User: A lysine stands out at this site, beside a patch of glycines and hydrophobic side chains. The target is a polyhydroxyalkanoic acid system protein from Planctomycetia, possibly one domain of it, and the binder is a nanobody, numbered sequentially.

Target: MPGFLTAVDHSLGQAEAQARVSTFLDQVQKQYQDMVSSWSGEWEENELNFELIAMNMKVTGVLEVTEDAVLVGGKIPFAMMMFKGRMENTMREELRKLLA

Starting binder: QVQLVESGGGLVQTGDSLRLSCAASGRTSSIAVMGWFRQAPGKERELVAAIDVEDGRTYYADFAKGRFTISRDNAKNMLYLRMSSLKPEDTAVYYCAALAYEYDGDRRRWHFYWGQGTQVTVSS

Advisor: That lysine is the target's Lys75, on a strand. All the structures and binding effects here are computed, and none is measured.

User: The first step is Arg107Glu, in the binder's CDR3, where the arginine forms a salt bridge with target Glu42. Is it an improvement or a regression?

Advisor: A predicted regression, with no reliable pose. The new carboxylate is probably repelled by the target's Glu42 and Glu44. The starting design remains the running best.

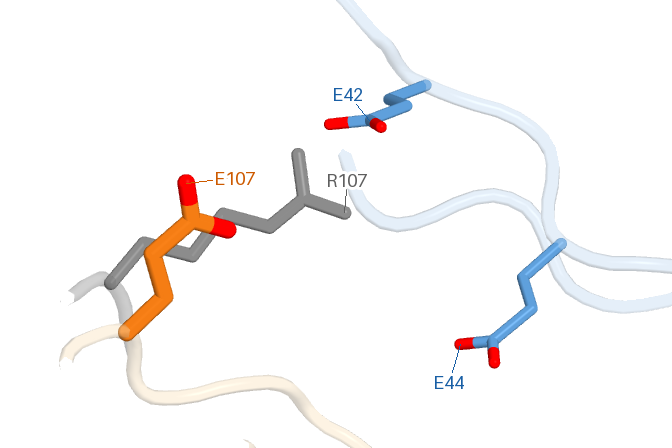
Arg107Glu near target Glu42 and Glu44, with the old side chain gray, the new one orange and target residues blue. Each close-up shows one of several predicted models, with close polar atoms joined by dashes; the text follows the consensus of the predictions, so the two can differ.

User: Phe112 in CDR3 rests on target Leu5, Val62, Glu64, Leu71 and Val72, and makes a backbone hydrogen bond to Glu47. Does Phe112Met damage the interface?

Advisor: Yes, predicted binding suffers, and the docking becomes uncertain. Flexible, unbranched methionine may fit this largely hydrophobic patch poorly.

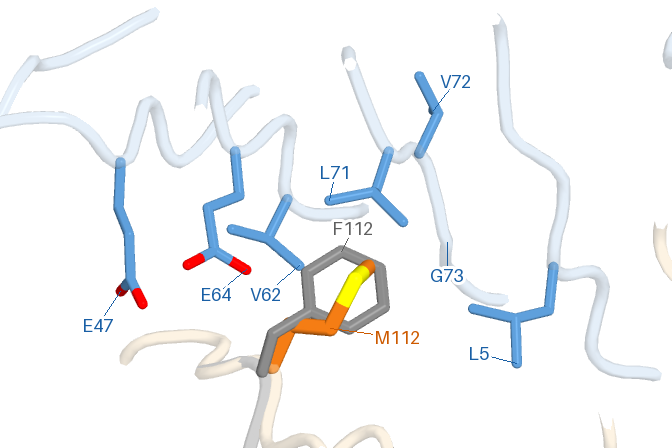
Phe112Met with target Leu5, Val62, Leu71 and Val72.

User: Leu99 in CDR3 lies against target Gly73 and Gly74. Claim: Leu99Gln and the running best bind about equally. True or false?

Advisor: False; the variant is predicted to bind worse and finds no convincing pose. Glycines leave a flat surface, where a buried amide would probably lack hydrogen-bond partners.

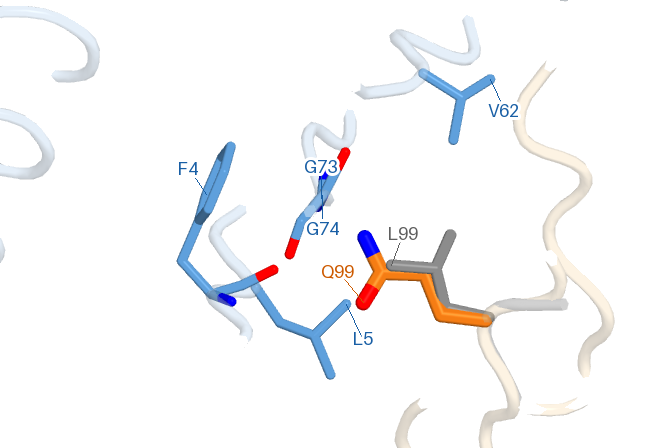
Leu99Gln, overlaid on the earlier pose, by target Gly73 and Gly74.

User: Arg57 in CDR2 touches target Met81. How would you describe the impact of Arg57Tyr?

Advisor: Positive, in the prediction, so it joins the running best. Tyrosine keeps that contact, and its ring plausibly suits methionine better than a charged group does. Binder Tyr59 gains a hydrogen bond to the target's Gly3 backbone, while Phe112 and Trp114 lose theirs to target Glu47 and Glu64.

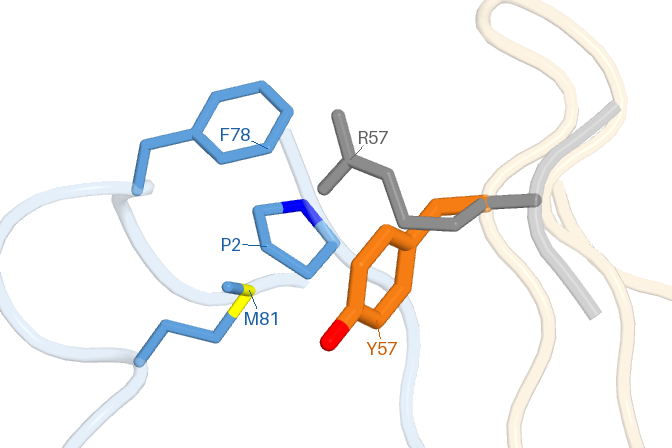
Arg57Tyr with target Pro2, Phe78 and Met81.

User: Asp52 in CDR2 hydrogen-bonds to the target's Gly3 backbone and forms a salt bridge with Lys75. Would you keep or drop Asp52Gln?

Advisor: Drop it; predicted binding suffers. Glutamine instead reaches the target's Met1 backbone and Pro2, which apparently cannot compensate for the two lost interactions.

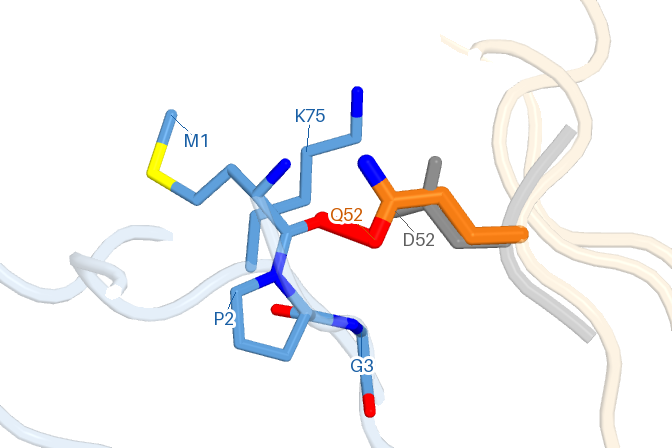
Asp52Gln with target Met1, Pro2, Gly3 and Lys75.

User: Trp110 in CDR3 covers target Thr60, Gly61, Val62 and Lys75, hydrogen-bonding to Thr60 and, through its backbone, to Asn49. Is binding lost with Trp110Tyr?

Advisor: No, a large gain is predicted, and the substitution is carried forward. Tyrosine retains only the Asn49, Gly61 and Val62 contacts. Elsewhere, binder Arg45 gains a salt bridge to target Asp9, Asp104 moves away from the like-charged target Glu44, and Arg107 and Arg109 lose bonds to target Glu42. The smaller ring may let the binder settle better, though the contacts alone don't explain so large a gain.

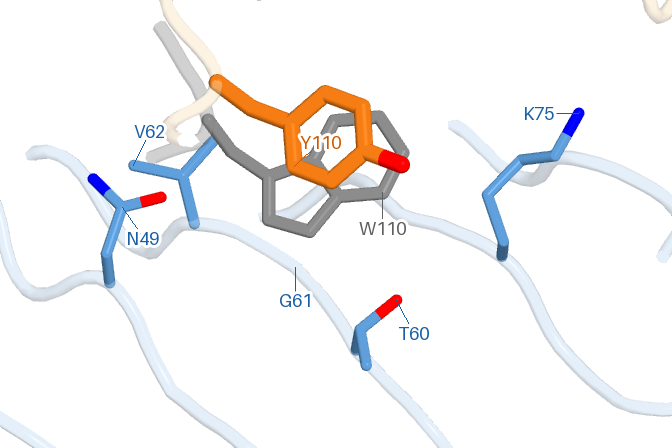
Trp110Tyr with target Asn49, Thr60, Gly61, Val62 and Lys75.

User: Glu54 in CDR2 also pairs with target Lys75. Is Glu54Ile an improvement or a regression?

Advisor: A large predicted regression, without a dependable pose. Isoleucine cannot form the salt bridge, which suggests the lysine needs both acidic partners.

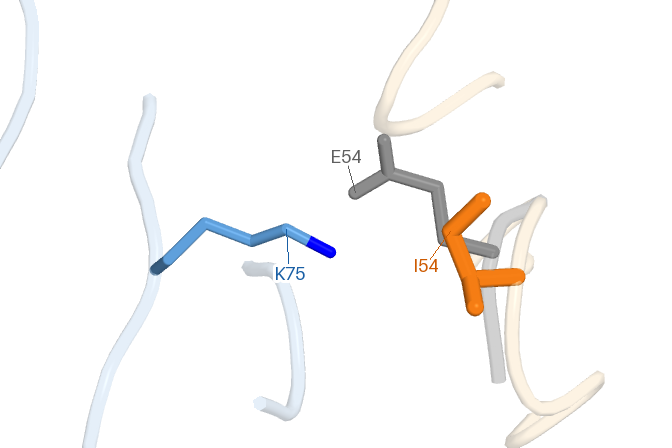
Glu54Ile beside target Lys75.

User: Binder Tyr110 contacts target Asn49, Gly61 and Val62. Can you tell me whether Tyr110Phe harms the interface?

Advisor: Yes, binding is expected to suffer. Phenylalanine keeps those contacts, Asp55 even reaches target Phe78, and Arg107 regains target Glu42. The hydroxyl seems to matter, for reasons the contacts don't reveal.

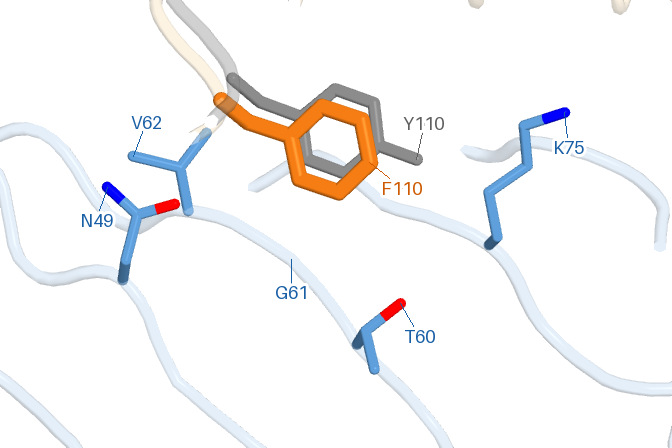
Tyr110Phe with target Asn49, Gly61 and Val62.

User: Asp106 in CDR3 has no lasting contact with the target. True or false: Asp106Thr binds about as well as the running best?

Advisor: True, as modelled. Threonine makes no lasting contact either, which probably explains the tie. The running best keeps aspartate.

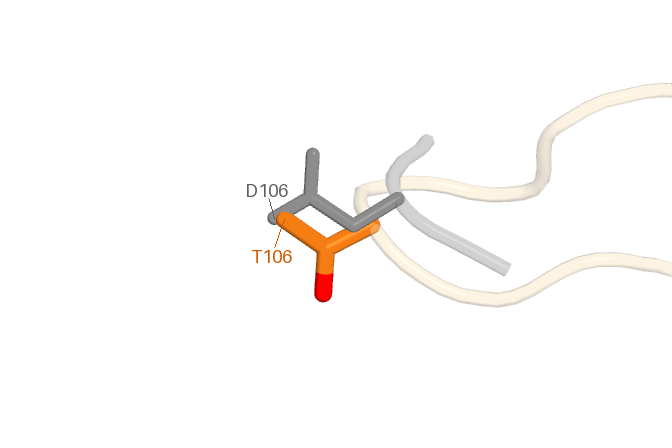
Asp106Thr, with no target residue close enough to draw.

User: Binder Asp52 engages target Pro2, Gly3 and Lys75, while Arg107 now just grazes target Glu51. What is the impact of Asp52Glu/Arg107Leu?

Advisor: Strongly negative, by prediction, with no trustworthy pose. Glutamate keeps the charge but may be too long to bridge Gly3 and Lys75. With both substitutions made together, neither can be blamed alone.

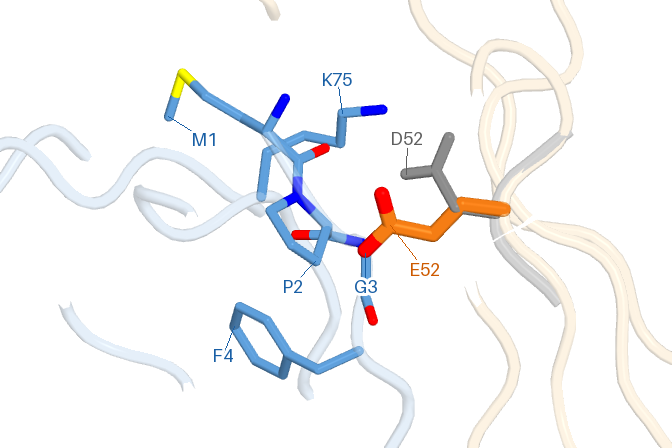
Asp52Glu, overlaid on the earlier pose, with target Pro2, Gly3 and Lys75.

User: In CDR3, Arg109 pairs with target Glu44 and touches Asn49, and Tyr110 contacts Asn49, Gly61 and Val62. Keep or drop Arg109Tyr/Tyr110Leu?

Advisor: Drop it; modelled binding weakens. Tyr109 still touches Asn49 and Leu110 keeps its position's contacts, but the salt bridge goes, and Phe112 leaves target Gly73. Losing either the charge or the phenol ring could be responsible.

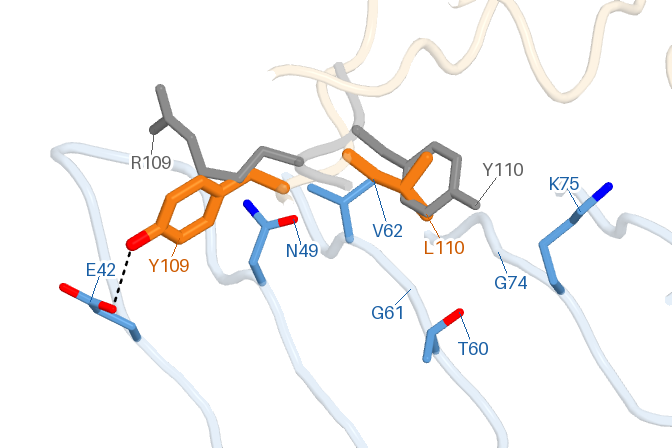
Arg109Tyr/Tyr110Leu with target Glu42, Asn49, Gly61 and Val62.

User: Ala50 in CDR2 only brushes target Leu5, while Phe112 sits on Leu5, Val62, Leu71, Val72 and Gly73. Is binding lost with Ala50Val/Phe112Leu?

Advisor: No, a gain is predicted, and both enter the running best. Val50 now presses on Leu5, while Leu112 keeps Val62, Leu71 and Val72. The two branched side chains may share the patch more comfortably, though their contributions can't be separated.

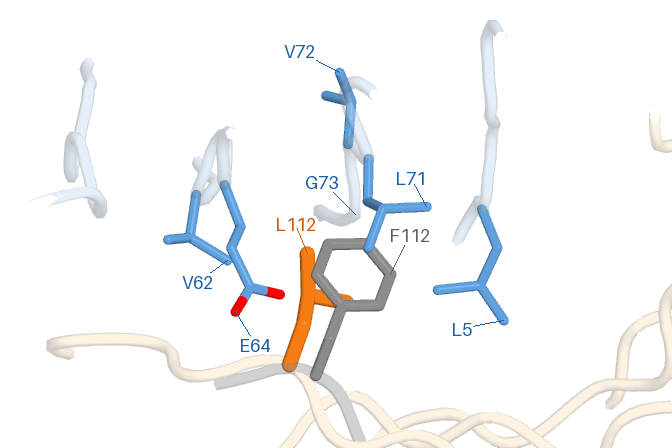
Phe112Leu with target Leu5, Val62, Leu71 and Val72.

User: Binder Asp52 still holds target Pro2, Gly3 and Lys75. Is Asp52Leu an improvement or a regression?

Advisor: A severe predicted regression, leaving the pose unresolved. Leucine resembles aspartate in shape but offers neither hydrogen bond nor charge, the likely problem.

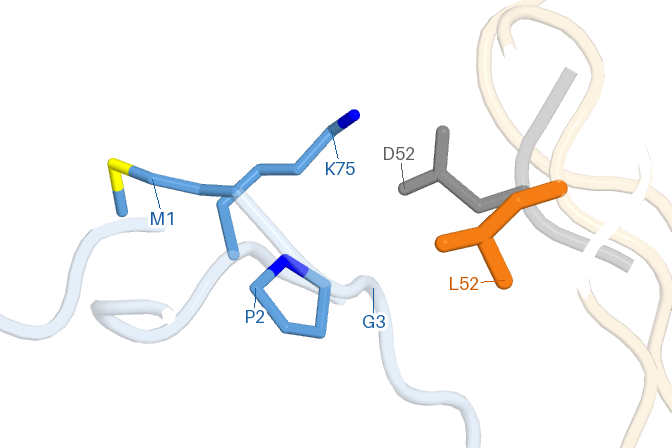
Asp52Leu with target Pro2, Gly3 and Lys75.

User: In the running best, Arg107 again pairs with target Glu42. Does Arg107Ser damage the interface?

Advisor: No, predicted binding holds, though arginine stays. Serine makes no persistent contact, so this salt bridge looks dispensable, and the earlier glutamate probably hurt through repulsion.

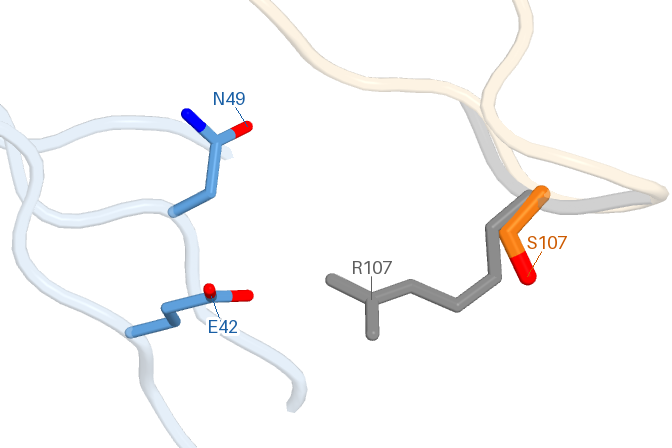
Arg107Ser near target Glu42 and Asn49.

User: Ser30 in CDR1 has no regular target contact. Claim: Ser30Gly and the running best bind about equally.

Advisor: True, according to the prediction, and it isn't adopted. Glycine also stays clear of the target, and a new contact between binder Tyr57 and target Lys84 makes no evident difference.

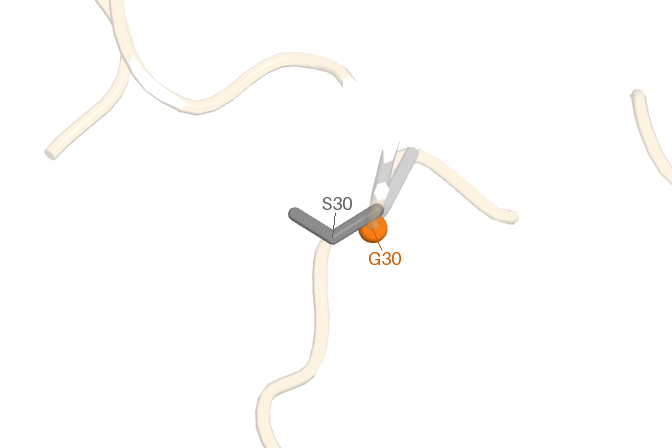
Ser30Gly, with no target residue within drawing range.

User: Binder Val50 leans on target Leu5. How would you describe the impact of Val50Thr?

Advisor: Negligible, in the model, so valine remains. Threonine keeps the contact, presumably because it has the same branched shape, and Tyr110 additionally touches target Lys75.

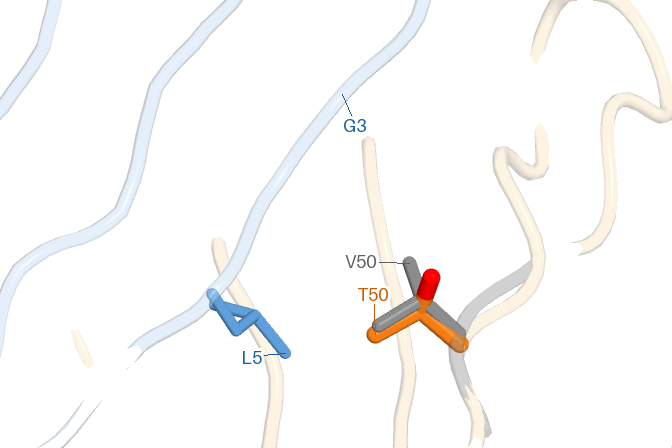
Val50Thr with target Gly3 and Leu5.

User: Gly35 in CDR1 skims target Leu5, and Asp55 in CDR2 hydrogen-bonds to the target's Met1 backbone. Would you keep Gly35Pro/Asp55Lys?

Advisor: Drop it; predicted binding falls sharply. Lys55 loses its hold on the target. Pro35 and Leu112 now meet Leu5, but Val33 and Val50 leave it. Proline may distort the binder's strand, or the added positive charge may be unwelcome near target Lys75; this step can't distinguish them.

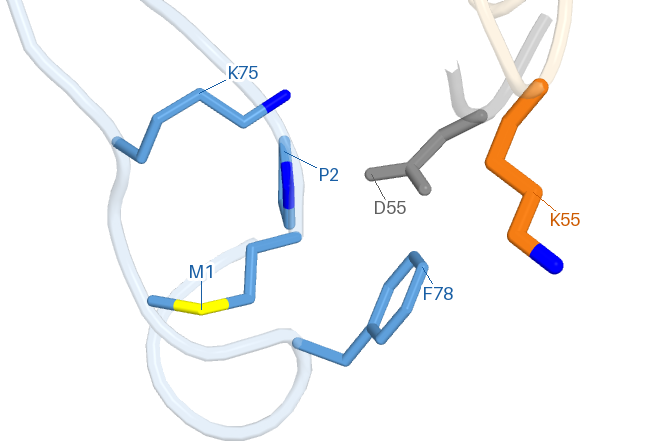
Asp55Lys with target Met1, Pro2, Lys75 and Phe78.

User: Binder Tyr110 lies over target Thr60, Gly61 and Val62, its backbone bonded to Asn49. Is binding lost with Tyr110His?

Advisor: Yes, a steep decline is predicted, although histidine keeps those contacts and adds a hydrogen bond to Asn49. The contacts don't account for it; perhaps the smaller, more polar ring covers this surface poorly.

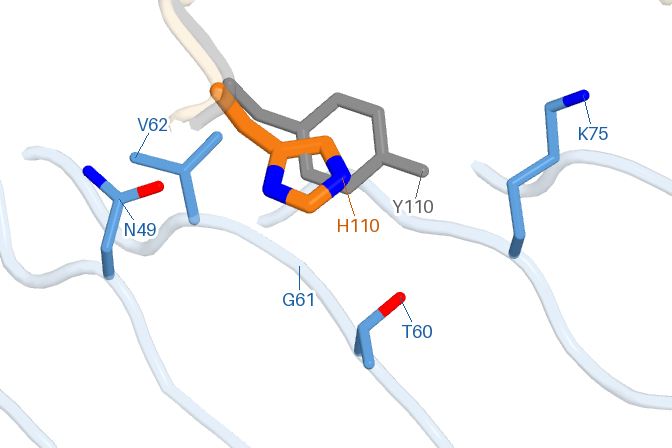
Tyr110His with target Asn49, Thr60, Gly61 and Val62.

User: Asp52Val replaces the binder aspartate that engages target Pro2, Gly3 and Lys75. Improvement or regression?

Advisor: A large predicted regression, with no settled pose. Valine is short but nonpolar. Together with glutamine, glutamate and leucine, it suggests that this position needs both short reach and negative charge.

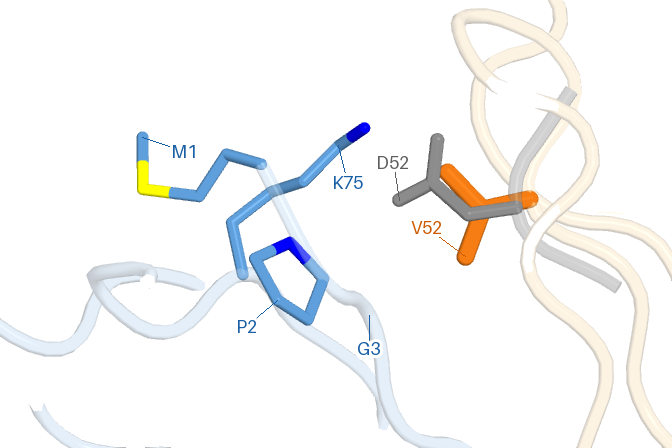
Asp52Val with target Pro2, Gly3 and Lys75.

User: Which design is best overall, and what does this target want?

Advisor: The best carries Ala50Val/Arg57Tyr/Trp110Tyr/Phe112Leu. It is predicted to bind far better than the start, with a confidently modelled interface.

Final binder: QVQLVESGGGLVQTGDSLRLSCAASGRTSSIAVMGWFRQAPGKERELVAVIDVEDGYTYYADFAKGRFTISRDNAKNMLYLRMSSLKPEDTAVYYCAALAYEYDGDRRRYHLYWGQGTQVTVSS

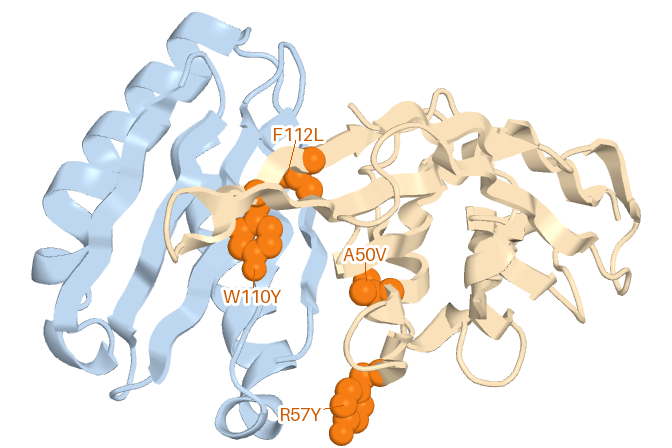
The final complex, with the target pale blue, the binder pale orange and the changed side chains as orange spheres.

The predictions favor two acidic binder residues around target Lys75: Asp52, which also bonds to the Gly3 backbone, and Glu54. On the target's strands they favor Leu99 over Gly73 and Gly74, tyrosine at 110 over Gly61 and Val62, and Leu112 on Val62, Leu71 and Val72, accompanied by valine or threonine at 50 against Leu5. Tyrosine at 57 suits target Met81. Binder positions 30 and 106 appear tolerant, and 107 accepts serine.

They argue against replacing either partner of Lys75, placing an acid at 107 near target Glu42, or using glutamine at 99 or methionine at 112. At 110, tryptophan, phenylalanine and histidine are all predicted to bind less well than tyrosine, even when they make as many contacts or more.